# Reshaping a minibinder for a bacterial 5'-deoxynucleotidase

A proline sits in a loop on the surface of a bacterial 5'-deoxynucleotidase, its rigid, nonpolar ring flanked by charged neighbors. This loop and the helices beside it are the target of a 66-residue minibinder. All structures and binding outcomes here come from computation, and none has been measured.

Target sequence: MIPLETLVEILGLKAVDRAGWVRVGVPGPESVAAHSWGVGWLALALAPPTLNRERLLTYAVLHDLAEVRVGDITPADGISKAEKHLGELRALSELLAERPDLLALATAYEAQGDEEARFVRQLDRLDMALQALAYHRAGHAGMAEFVASAEAVMTDPGLSTLLRKIREAVGR

Starting binder: SISLEEFEKILKSFTVPQLIEVLIELMAEMAKSGDEEIQEYINVAIKVLEEQAKKEAADDSDDDDQ

Predicted structure:
């Protein structure tokens, strides 16, 4: 059983701001928890039927959980990918010590070894681009870089088609 | 170097914390070297980790009376 205090700590993810939006000056930006909900929604809406839905949703819920302790680390923070992954895995090992099954799934996501994990990582980027479009339409400047960042790593053809539409909408 | 089958057999004797430590080391090595062959060992370790974690969760549940 996860201790009461650990459950309370984990739900603190609802109060962790997305660092990218903070950096560009969006007031009251979405939380990391809100972003994770968005990734889960996109998994339900967009994933091909050949992918395991339970696994997709589990990955979406867990993928940023460590940020409750380590924060939303961005490339601008100057930390290597390896250092980021080590810090995240340490936090997860402590937070999920009483749930080795959830720890295993969170670790499996970080390893990016299965199709579901790789698809959720693509949705993570698409969620960011969709949020950037919403902020752009609300009048916030500086959103094109987030769309370009997602485009640079997107490989799924269907998601690339959506991302191109987002780019066209932001670039105007 | 050991085969993926031999590696899997060895890891099946490991605990969940030991498997996490192995995975941290493999992912750090992959980040340094970029060797795609390491991903295959990572995938095997993940498979064993999920199996062991499921066994440990089930054993803890079976001890509880409702």
């Amino acid at each position: 059983m996860i201790p009461l205090e650990t459950l309370v700590e984990i739900l603190g993810l609802k109060a962790v701001d997305r660092a990218g939006w903070v950096r560009v000056g969006v007031p009251g930006p979405e939380s990391v928890a809100a972003h994770s909900w968005g990734v889960g929604w996109l998994a339900l809406a967009l994933a091909p039927p050949t992918l395991n839905r339970e696994r997709l949703l589990t990955y979406a819920v867990l993928h940023d959980l460590a940020e409750v302790r380590v924060g939303d680390i961005t490339p601008a923070d100057g930390i290597s990918k390896a250092e980021k992954h080590l810090g995240e895995l340490r936090a997860l090992s402590e937070l999920l010590a009483e749930r080795p099954d959830l720890l295993a799934l969170a670790t499996a996501y970080e390893a990016q070894g299965d199709e579901e994990a790789r698809f959720v990582r693509q949705l993570d980027r698409l969620d960011m681009a969709l949020q950037a479009l919403a902020y752009h339409r609300a009048g916030h400047a500086g959103m094109a870089e987030f769309v370009a960042s997602a485009e640079a790593v997107m490989t799924d053809p269907g998601l690339s088609t959506l991302l191109r539409k987002i780019r066209e909408a932001v670039g105007r | 170097s050991i085969s993926l089958e031999e590696f899997e057999k060895i890891l099946k004797s490991f605990t969940v914390p030991q498997l996490i430590e192995v995975l941290i080391e493999l992912m750090a090595e992959m980040a340094k070297s970029g060797d795609e062959e390491i991903q295959e060992y990572i995938n095997v370790a993940i498979k064993v980790l999920e199996e062991q974690a499921k066994k440990e969760a089930a054993d803890d549940s079976d001890d509880d009376d409702q």

The binder's second helix lays V16, I20, L23, I24 and M27 across a surface that includes target L86, L89, P100, L103 and T107. On its third helix, I46 and L49 cover target A104, T107, A108 and A111, while E50 forms a salt bridge with target R55. Each variant is built from, and compared with, the current lead, which at first is the starting binder.

## L23→I/A31→D/A57→F/D60→R

Binder L23 rests on target T107, A31 grazes target A82, A57 meets target D101, and D60 has no steady partner. After these swaps, the binder is predicted to hold on to the target far more tightly, and the variant becomes the current lead.

F57 spreads over target R99, P100 and D101. R60 lies against target P100, hydrogen-bonds to the backbone of A97 and forms a salt bridge with E98. I23 and D31 change little in their contacts. The new grip on the loop probably explains the gain, although no swap is tested alone.

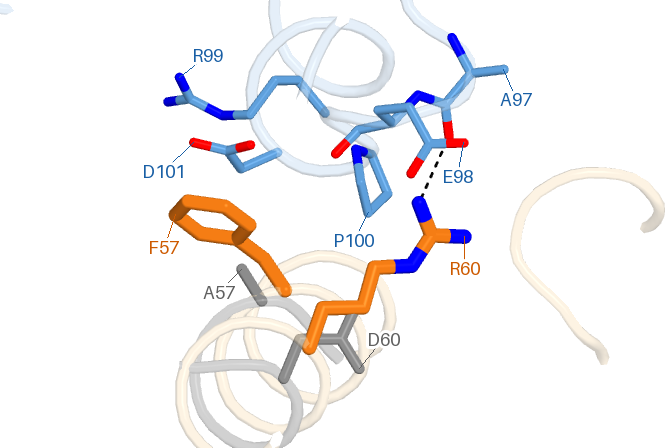
A57→F and D60→R beside target A97 through D101, with old side chains gray, new ones orange and target residues blue. These views use one predicted model apiece and draw its polar contacts as dashes; the text goes by what most predictions agree on, which may be fewer bonds.

## A53→F

Binder A53 sits against target P100. There is reason to expect that A53→F makes binding much weaker, so the lead stays.

The variant cannot be placed on the target with confidence. A phenyl ring likely needs more room than exists where this helix passes the loop.

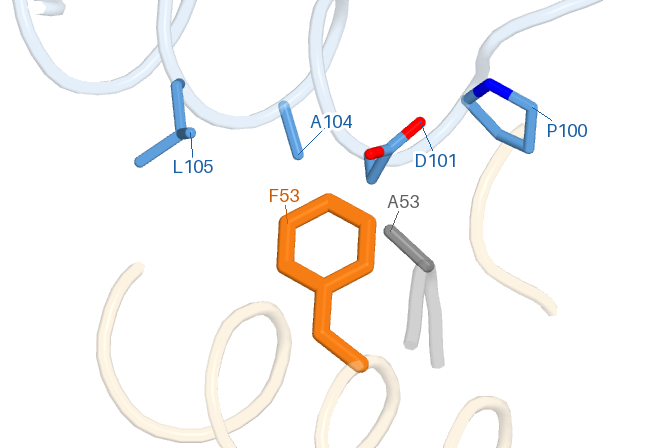
A53→F with target P100, D101, A104 and L105.

## I42→S/E56→V/R60→N

Binder I42 and E56 brush target A111 and P100 respectively, while R60 engages target A97, E98 and P100. Bearing these swaps, the binder is predicted to bind much less strongly, and the variant is dropped.

No reliable arrangement of the complex emerges. Short, neutral asparagine would struggle to replace arginine at the loop, but the other swaps may also unsettle the binder's helix.

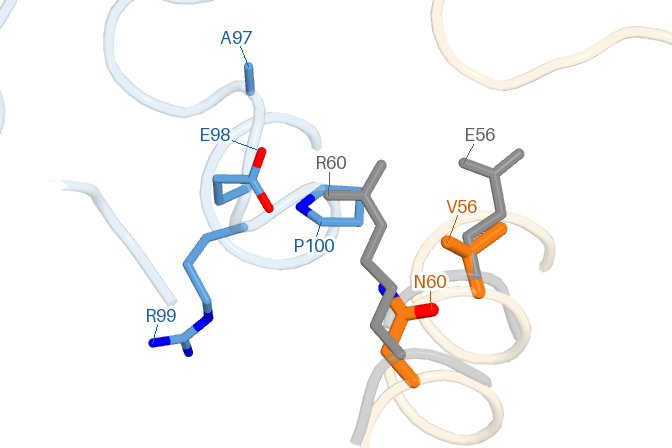
R60→N and E56→V near target A97, E98, R99 and P100.

## V16→F/N43→S/L49→M/E50→R

Binder V16 touches target P100, N43 skims target G113, L49 covers target A104 and T107, and E50 pairs with target R55. In the presence of these swaps, modelled binding appears greatly diminished, and none is kept.

F16 adds contact with target L103 and A104, M49 keeps leucine's partners, and S43 has none. R50 brings a positive charge close to target R55, and binder Q39 loses its hydrogen bond to the backbone of target A111. Turning attraction into repulsion at position 50 is a plausible contributor.

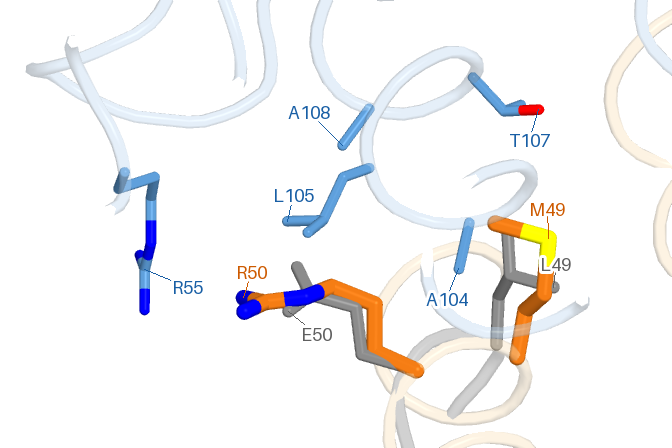
E50→R and L49→M with target R55, A104, T107 and A108.

## E50→D

Binder E50 reaches target R55 with the carboxylate at its tip. Following E50→D, predicted affinity decreases relative to the current lead, so glutamate stays.

D50 only grazes target A104, and the salt bridge is gone. Aspartate carries the same charge on a chain one carbon shorter, apparently too short to span the gap.

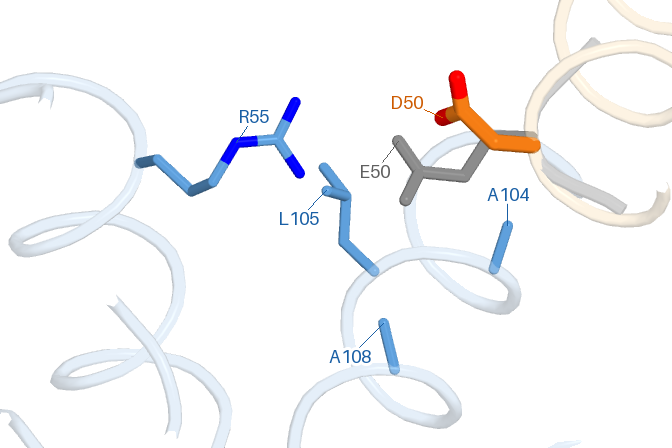
E50→D with target R55, A104, L105 and A108.

## I46→V

Binder I46 presses against target A108 and A111. After I46→V, the binder is expected to hold on more tightly, making this variant the current lead.

V46 retains only target A108, and binder V16 eases away from target P100, so the contacts do not explain the gain. Perhaps the smaller side chain fits more comfortably against this alanine-rich helix.

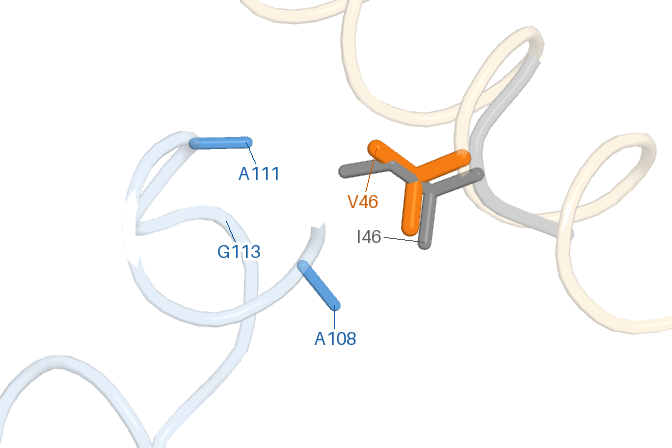
I46→V facing target A108, A111 and G113.

## I24→M

Binder I24 nestles against target L86 and L89. There is reason to expect that I24→M makes binding neither appreciably stronger nor weaker, and the lead keeps isoleucine.

M24 meets the same leucines, suggesting that this patch accepts either a branched or a flexible hydrophobic side chain.

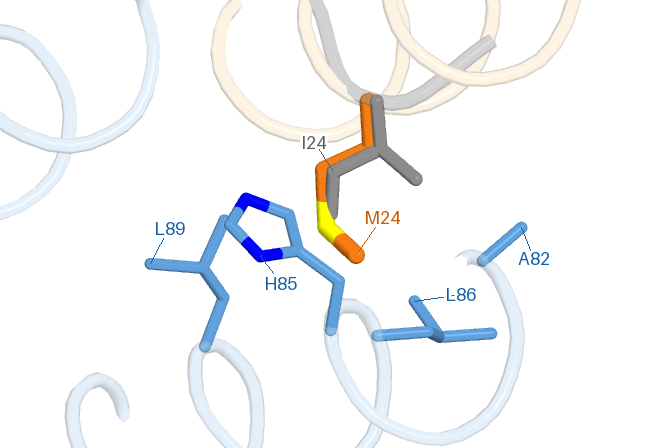
I24→M among target A82, H85, L86 and L89.

## E21→N/E37→R/V46→A/F57→L

Binder E21 brushes target L86, E37 has no lasting contact, V46 meets target A108, and F57 covers target R99 through D101. With these swaps, the binder is computed to bind far less strongly, leaving the lead unchanged.

Its position on the target becomes uncertain. Shrinking both V46 and F57 could remove useful nonpolar surface, though the charge changes may matter too.

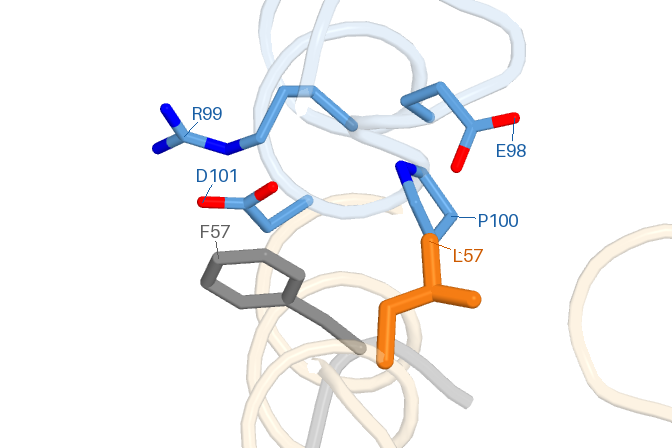
F57→L near target E98 through D101, with the variant overlaid on the earlier design's pose.

## Q39→F/N43→Y/F57→E/R60→K

Binder Q39 and R60 hydrogen-bond to the target backbone at A111 and A97 respectively, N43 skims target G113, and F57 lies over the proline loop. In the presence of these swaps, predicted binding appears sharply diminished, and the variant is set aside.

F39 contacts target Q112 and Y43 still skims target G113, but both hydrogen bonds vanish, with K60 only grazing the loop. E57 approaches target D101, and binder E50 is now near target D114. Repulsion between these acids likely compounds the lost bonds.

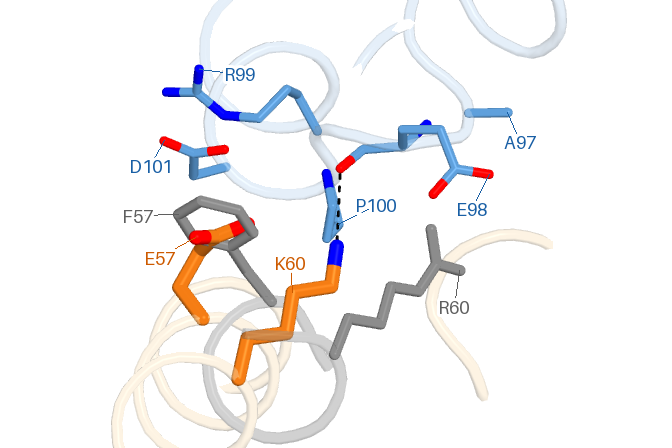
F57→E and R60→K beside target A97 through D101.

## V16→T/I20→V/I24→L/E50→Q

Binder V16 lightly touches target P100 and L103, I20 rests on target L103, I24 meets target L86 and L89, and E50 pairs with target R55. Following these swaps, computed affinity decreases, so the lead stands.

V20 and L24 keep their partners, L24 adds target H85, and T16 loses touch. Q50 gives up the salt bridge for faint contact with the target helix, and binder F57 slips off target P100. These losses may outweigh a new salt bridge between binder D31 and target K81.

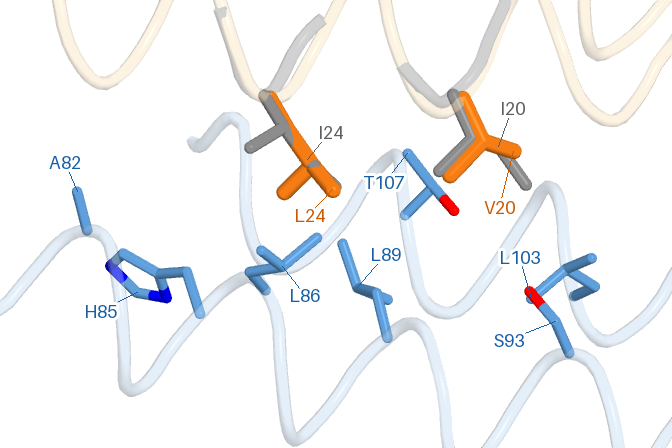
I24→L and I20→V with target H85, L86, L89 and L103.

## V16→Y/L49→F/E56→L/R60→I

Binder V16 and E56 sit at the fringe of target P100, L49 covers target A104 and T107, and R60 holds target A97 and P100. After these swaps, the binder is predicted to hold on far more loosely, and they are discarded.

There is no dependable complex to inspect. Isoleucine cannot supply arginine's side-chain hydrogen bond, and the new aromatic rings may crowd the interface.

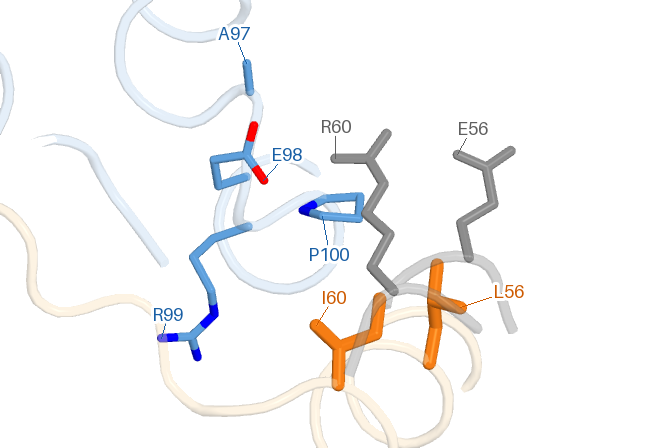
R60→I and E56→L near target A97 through P100, with the variant superimposed on the earlier design's pose.

## I20→V/E29→A/F57→Q/D64→A

Binder I20 contacts target L103 and F57 spans target R99 through D101, while E29 and D64 have no regular partners. There is reason to expect that these swaps leave binding about the same, so the lead is retained.

V20 still meets target L103, Q57 keeps only target D101, and binder V16 regains target P100. The aromatic ring at 57 thus seems dispensable, at least alongside these other changes.

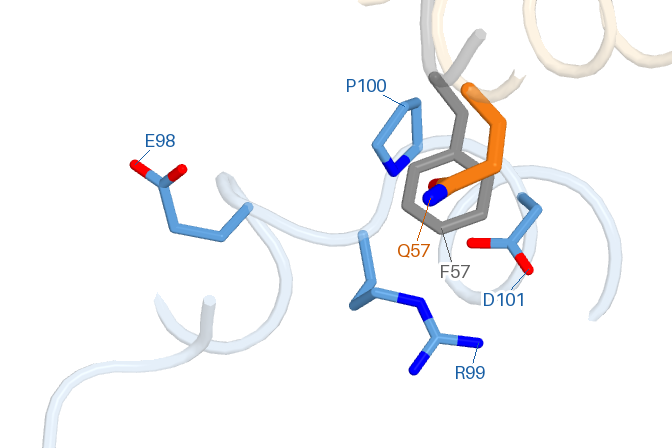
F57→Q with target E98, R99, P100 and D101.

## P17→L/E50→I/A53→G

Binder P17 makes no steady contact, E50 pairs with target R55, and A53 abuts target P100. Bearing these swaps, the binder is predicted to bind more strongly, and it becomes the current lead.

L17 grazes target L103, I50 settles onto target L105 and A108, and G53 forms a backbone-to-backbone hydrogen bond with target D101. Binder Q39 adds a bond to the backbone of target Q112, while I20 and V46 reach target T107 and G113 respectively. Glycine may let the helix draw closer. Isoleucine, unlike aspartate or glutamine, seems to repay the lost salt bridge with hydrophobic contact, though the credit cannot be divided among the swaps.

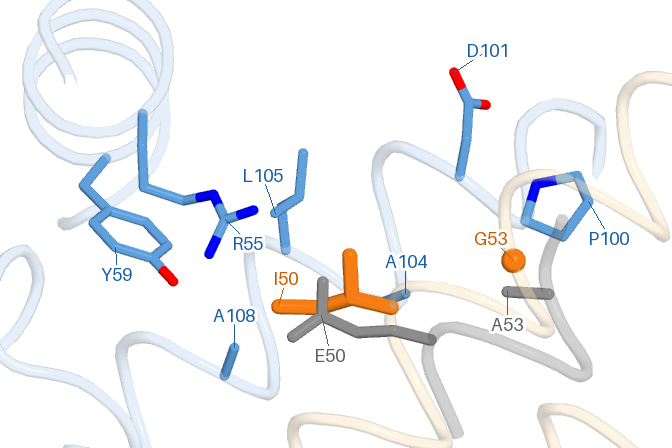
E50→I and A53→G with target R55, P100, D101, L105 and A108.

## L49→K

Binder L49 lies over target A104 and T107. In the presence of L49→K, modelled binding appears severely diminished, and leucine stays.

The variant finds no convincing placement. Lysine probably pays heavily for burying its charge where neither of these target residues can balance it.

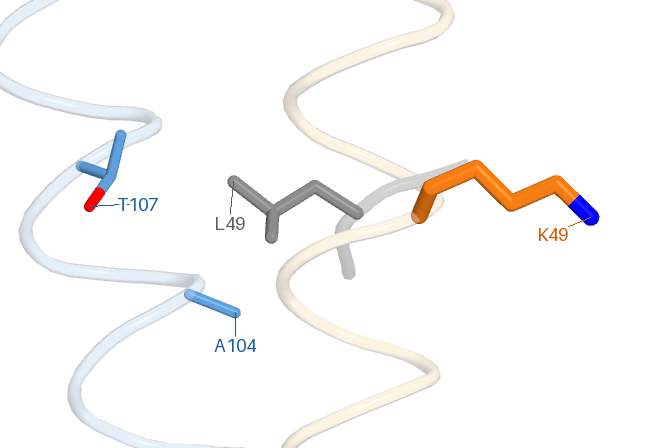
L49→K beside target A104 and T107, with the variant laid over the earlier design's pose.

## Q39→S/V46→N/R60→K

Binder Q39 bonds to the backbone of target A111 and Q112, V46 touches target A108 and G113, and R60 engages target A97, E98 and P100. Following these swaps, predicted affinity decreases, and the lead is unchanged.

S39 loses contact, while N46 stays against target A108 and hydrogen-bonds to its backbone. K60 preserves the salt bridge with target E98 but misses A97. The backbone bonds lost at 39 and 60 may be worth more than the one gained.

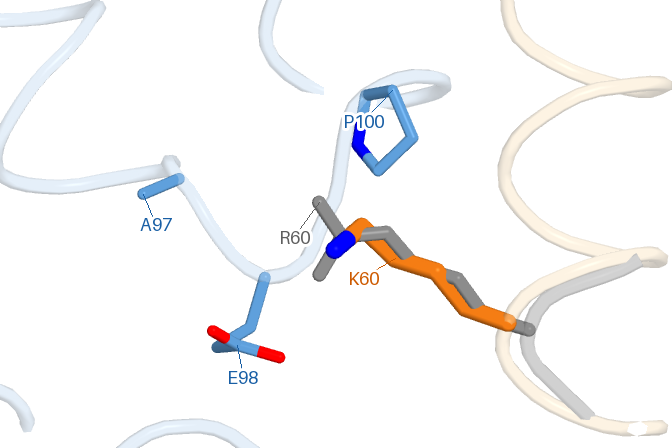
R60→K with target A97, E98 and P100.

## Q39→V/I50→E/G53→L/F57→Y

Binder Q39 and G53 both bond to the target backbone, I50 covers target L105 and A108, and F57 lies along the proline loop. After these swaps, the binder is expected to hold on much more loosely, so none carries forward.

The binding geometry is too uncertain to interpret. Crowding by L53 would agree with the result for A53→F, and V39 cannot make glutamine's side-chain hydrogen bonds.

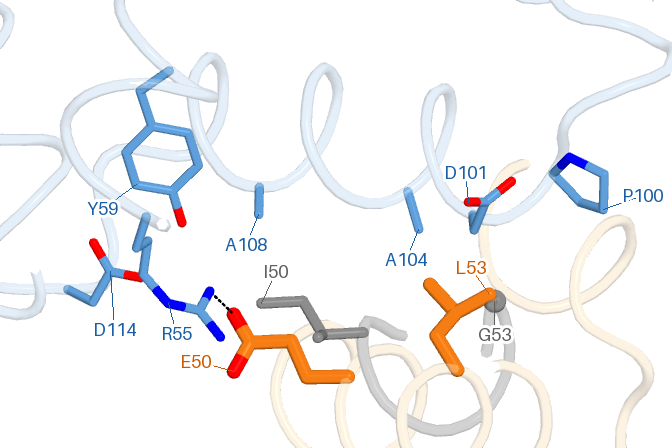
I50→E and G53→L with target R55, P100, D101, A104 and A108.

## I23→Q/L49→P/E56→K/F57→L

Binder I23 and L49 share target T107, while E56 and F57 share target P100. There is reason to expect that these swaps make binding far weaker, and the lead stays.

No trustworthy contacts can be read. Proline at 49 is a likely culprit because it disrupts helical hydrogen bonding, though polar glutamine at 23 could also weaken the hydrophobic face.

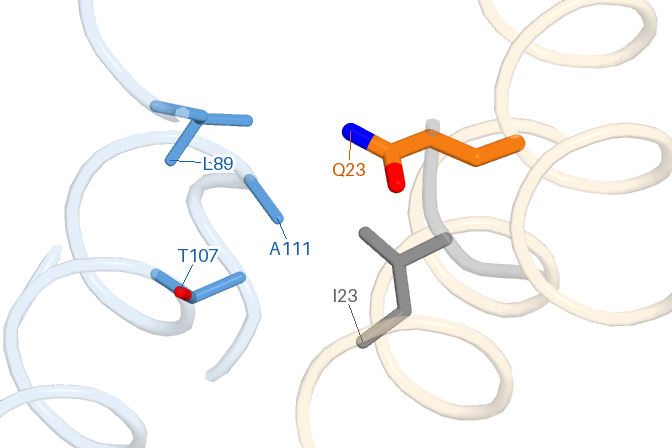
I23→Q near target L89, T107 and A111, with the variant mapped onto the earlier design's pose.

## M27→H/N43→L/V46→H/F57→R

Binder M27 meets target H85 and A111, N43 touches target G113, V46 contacts target A108 and G113, and F57 covers the proline loop. Bearing these swaps, the binder is predicted to bind much less strongly, and the variant is dropped.

H27 keeps only target H85, L43 makes glancing contacts, and H46 spreads over target T107, A108 and A111. Binder I20 and I23 lose target T107, and Q39 loses its bond to target A111. The bulk of H46 may wedge the helices apart, while R57 may be repelled by nearby target R99.

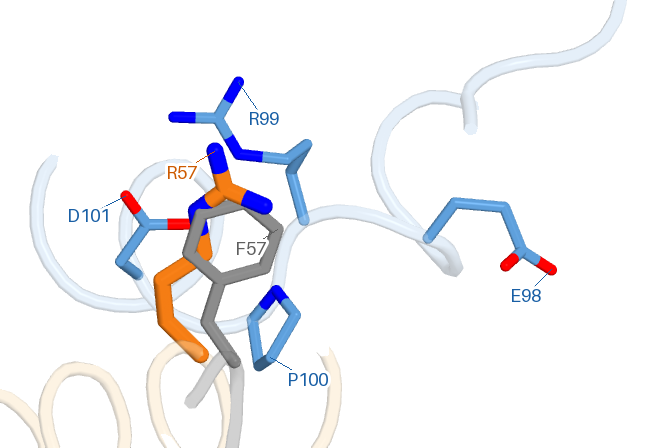
F57→R beside target E98, R99, P100 and D101.

## The final design and what the target wants

The best design overall carries P17→L/L23→I/A31→D/I46→V/E50→I/A53→G/A57→F/D60→R. It is predicted to bind far more strongly than the starting binder, with a confidently modelled interface.

Final sequence: SISLEEFEKILKSFTVLQLIEVIIELMAEMDKSGDEEIQEYINVAVKVLIEQGKKEFADRSDDDDQ

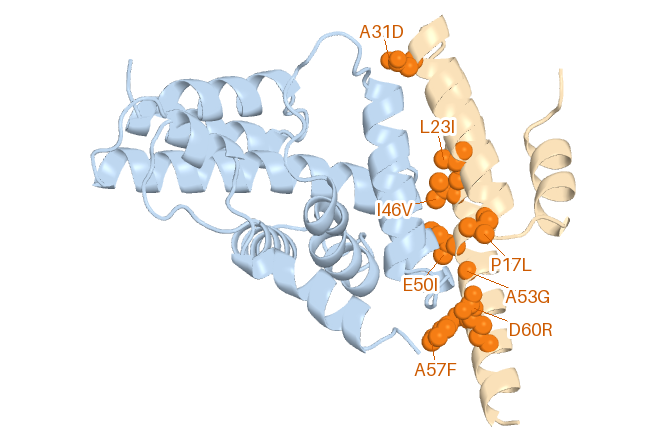
The final complex, with the target pale blue, the binder pale orange and side chains that differ from the start shown as orange spheres.

Along the target's helices, the predictions favor a hydrophobic face built from binder I20, I23, I24, M27, V46, L49 and I50. Single swaps support valine over isoleucine at 46 and leucine over lysine at 49, while 24 also accepts methionine. Position 50 seems to need a firm partner, either target R55 for glutamate or target L105 and A108 for isoleucine.

At the target's loops, they favor a very small residue at binder position 53, arginine at 60 to reach target A97 and E98, and glutamine at 39 to bond to the backbone of target A111 and Q112. Phenylalanine suits 57, although glutamine appears tolerable. The evidence for 39, 57 and 60 comes only from combined swaps and is less certain.

The predictions argue against bulk at binder position 53, lysine at 49 and a shortened acid at 50. More tentatively, they disfavor a large residue at 46, proline at 49, and like charges facing target R55, R99 or D101.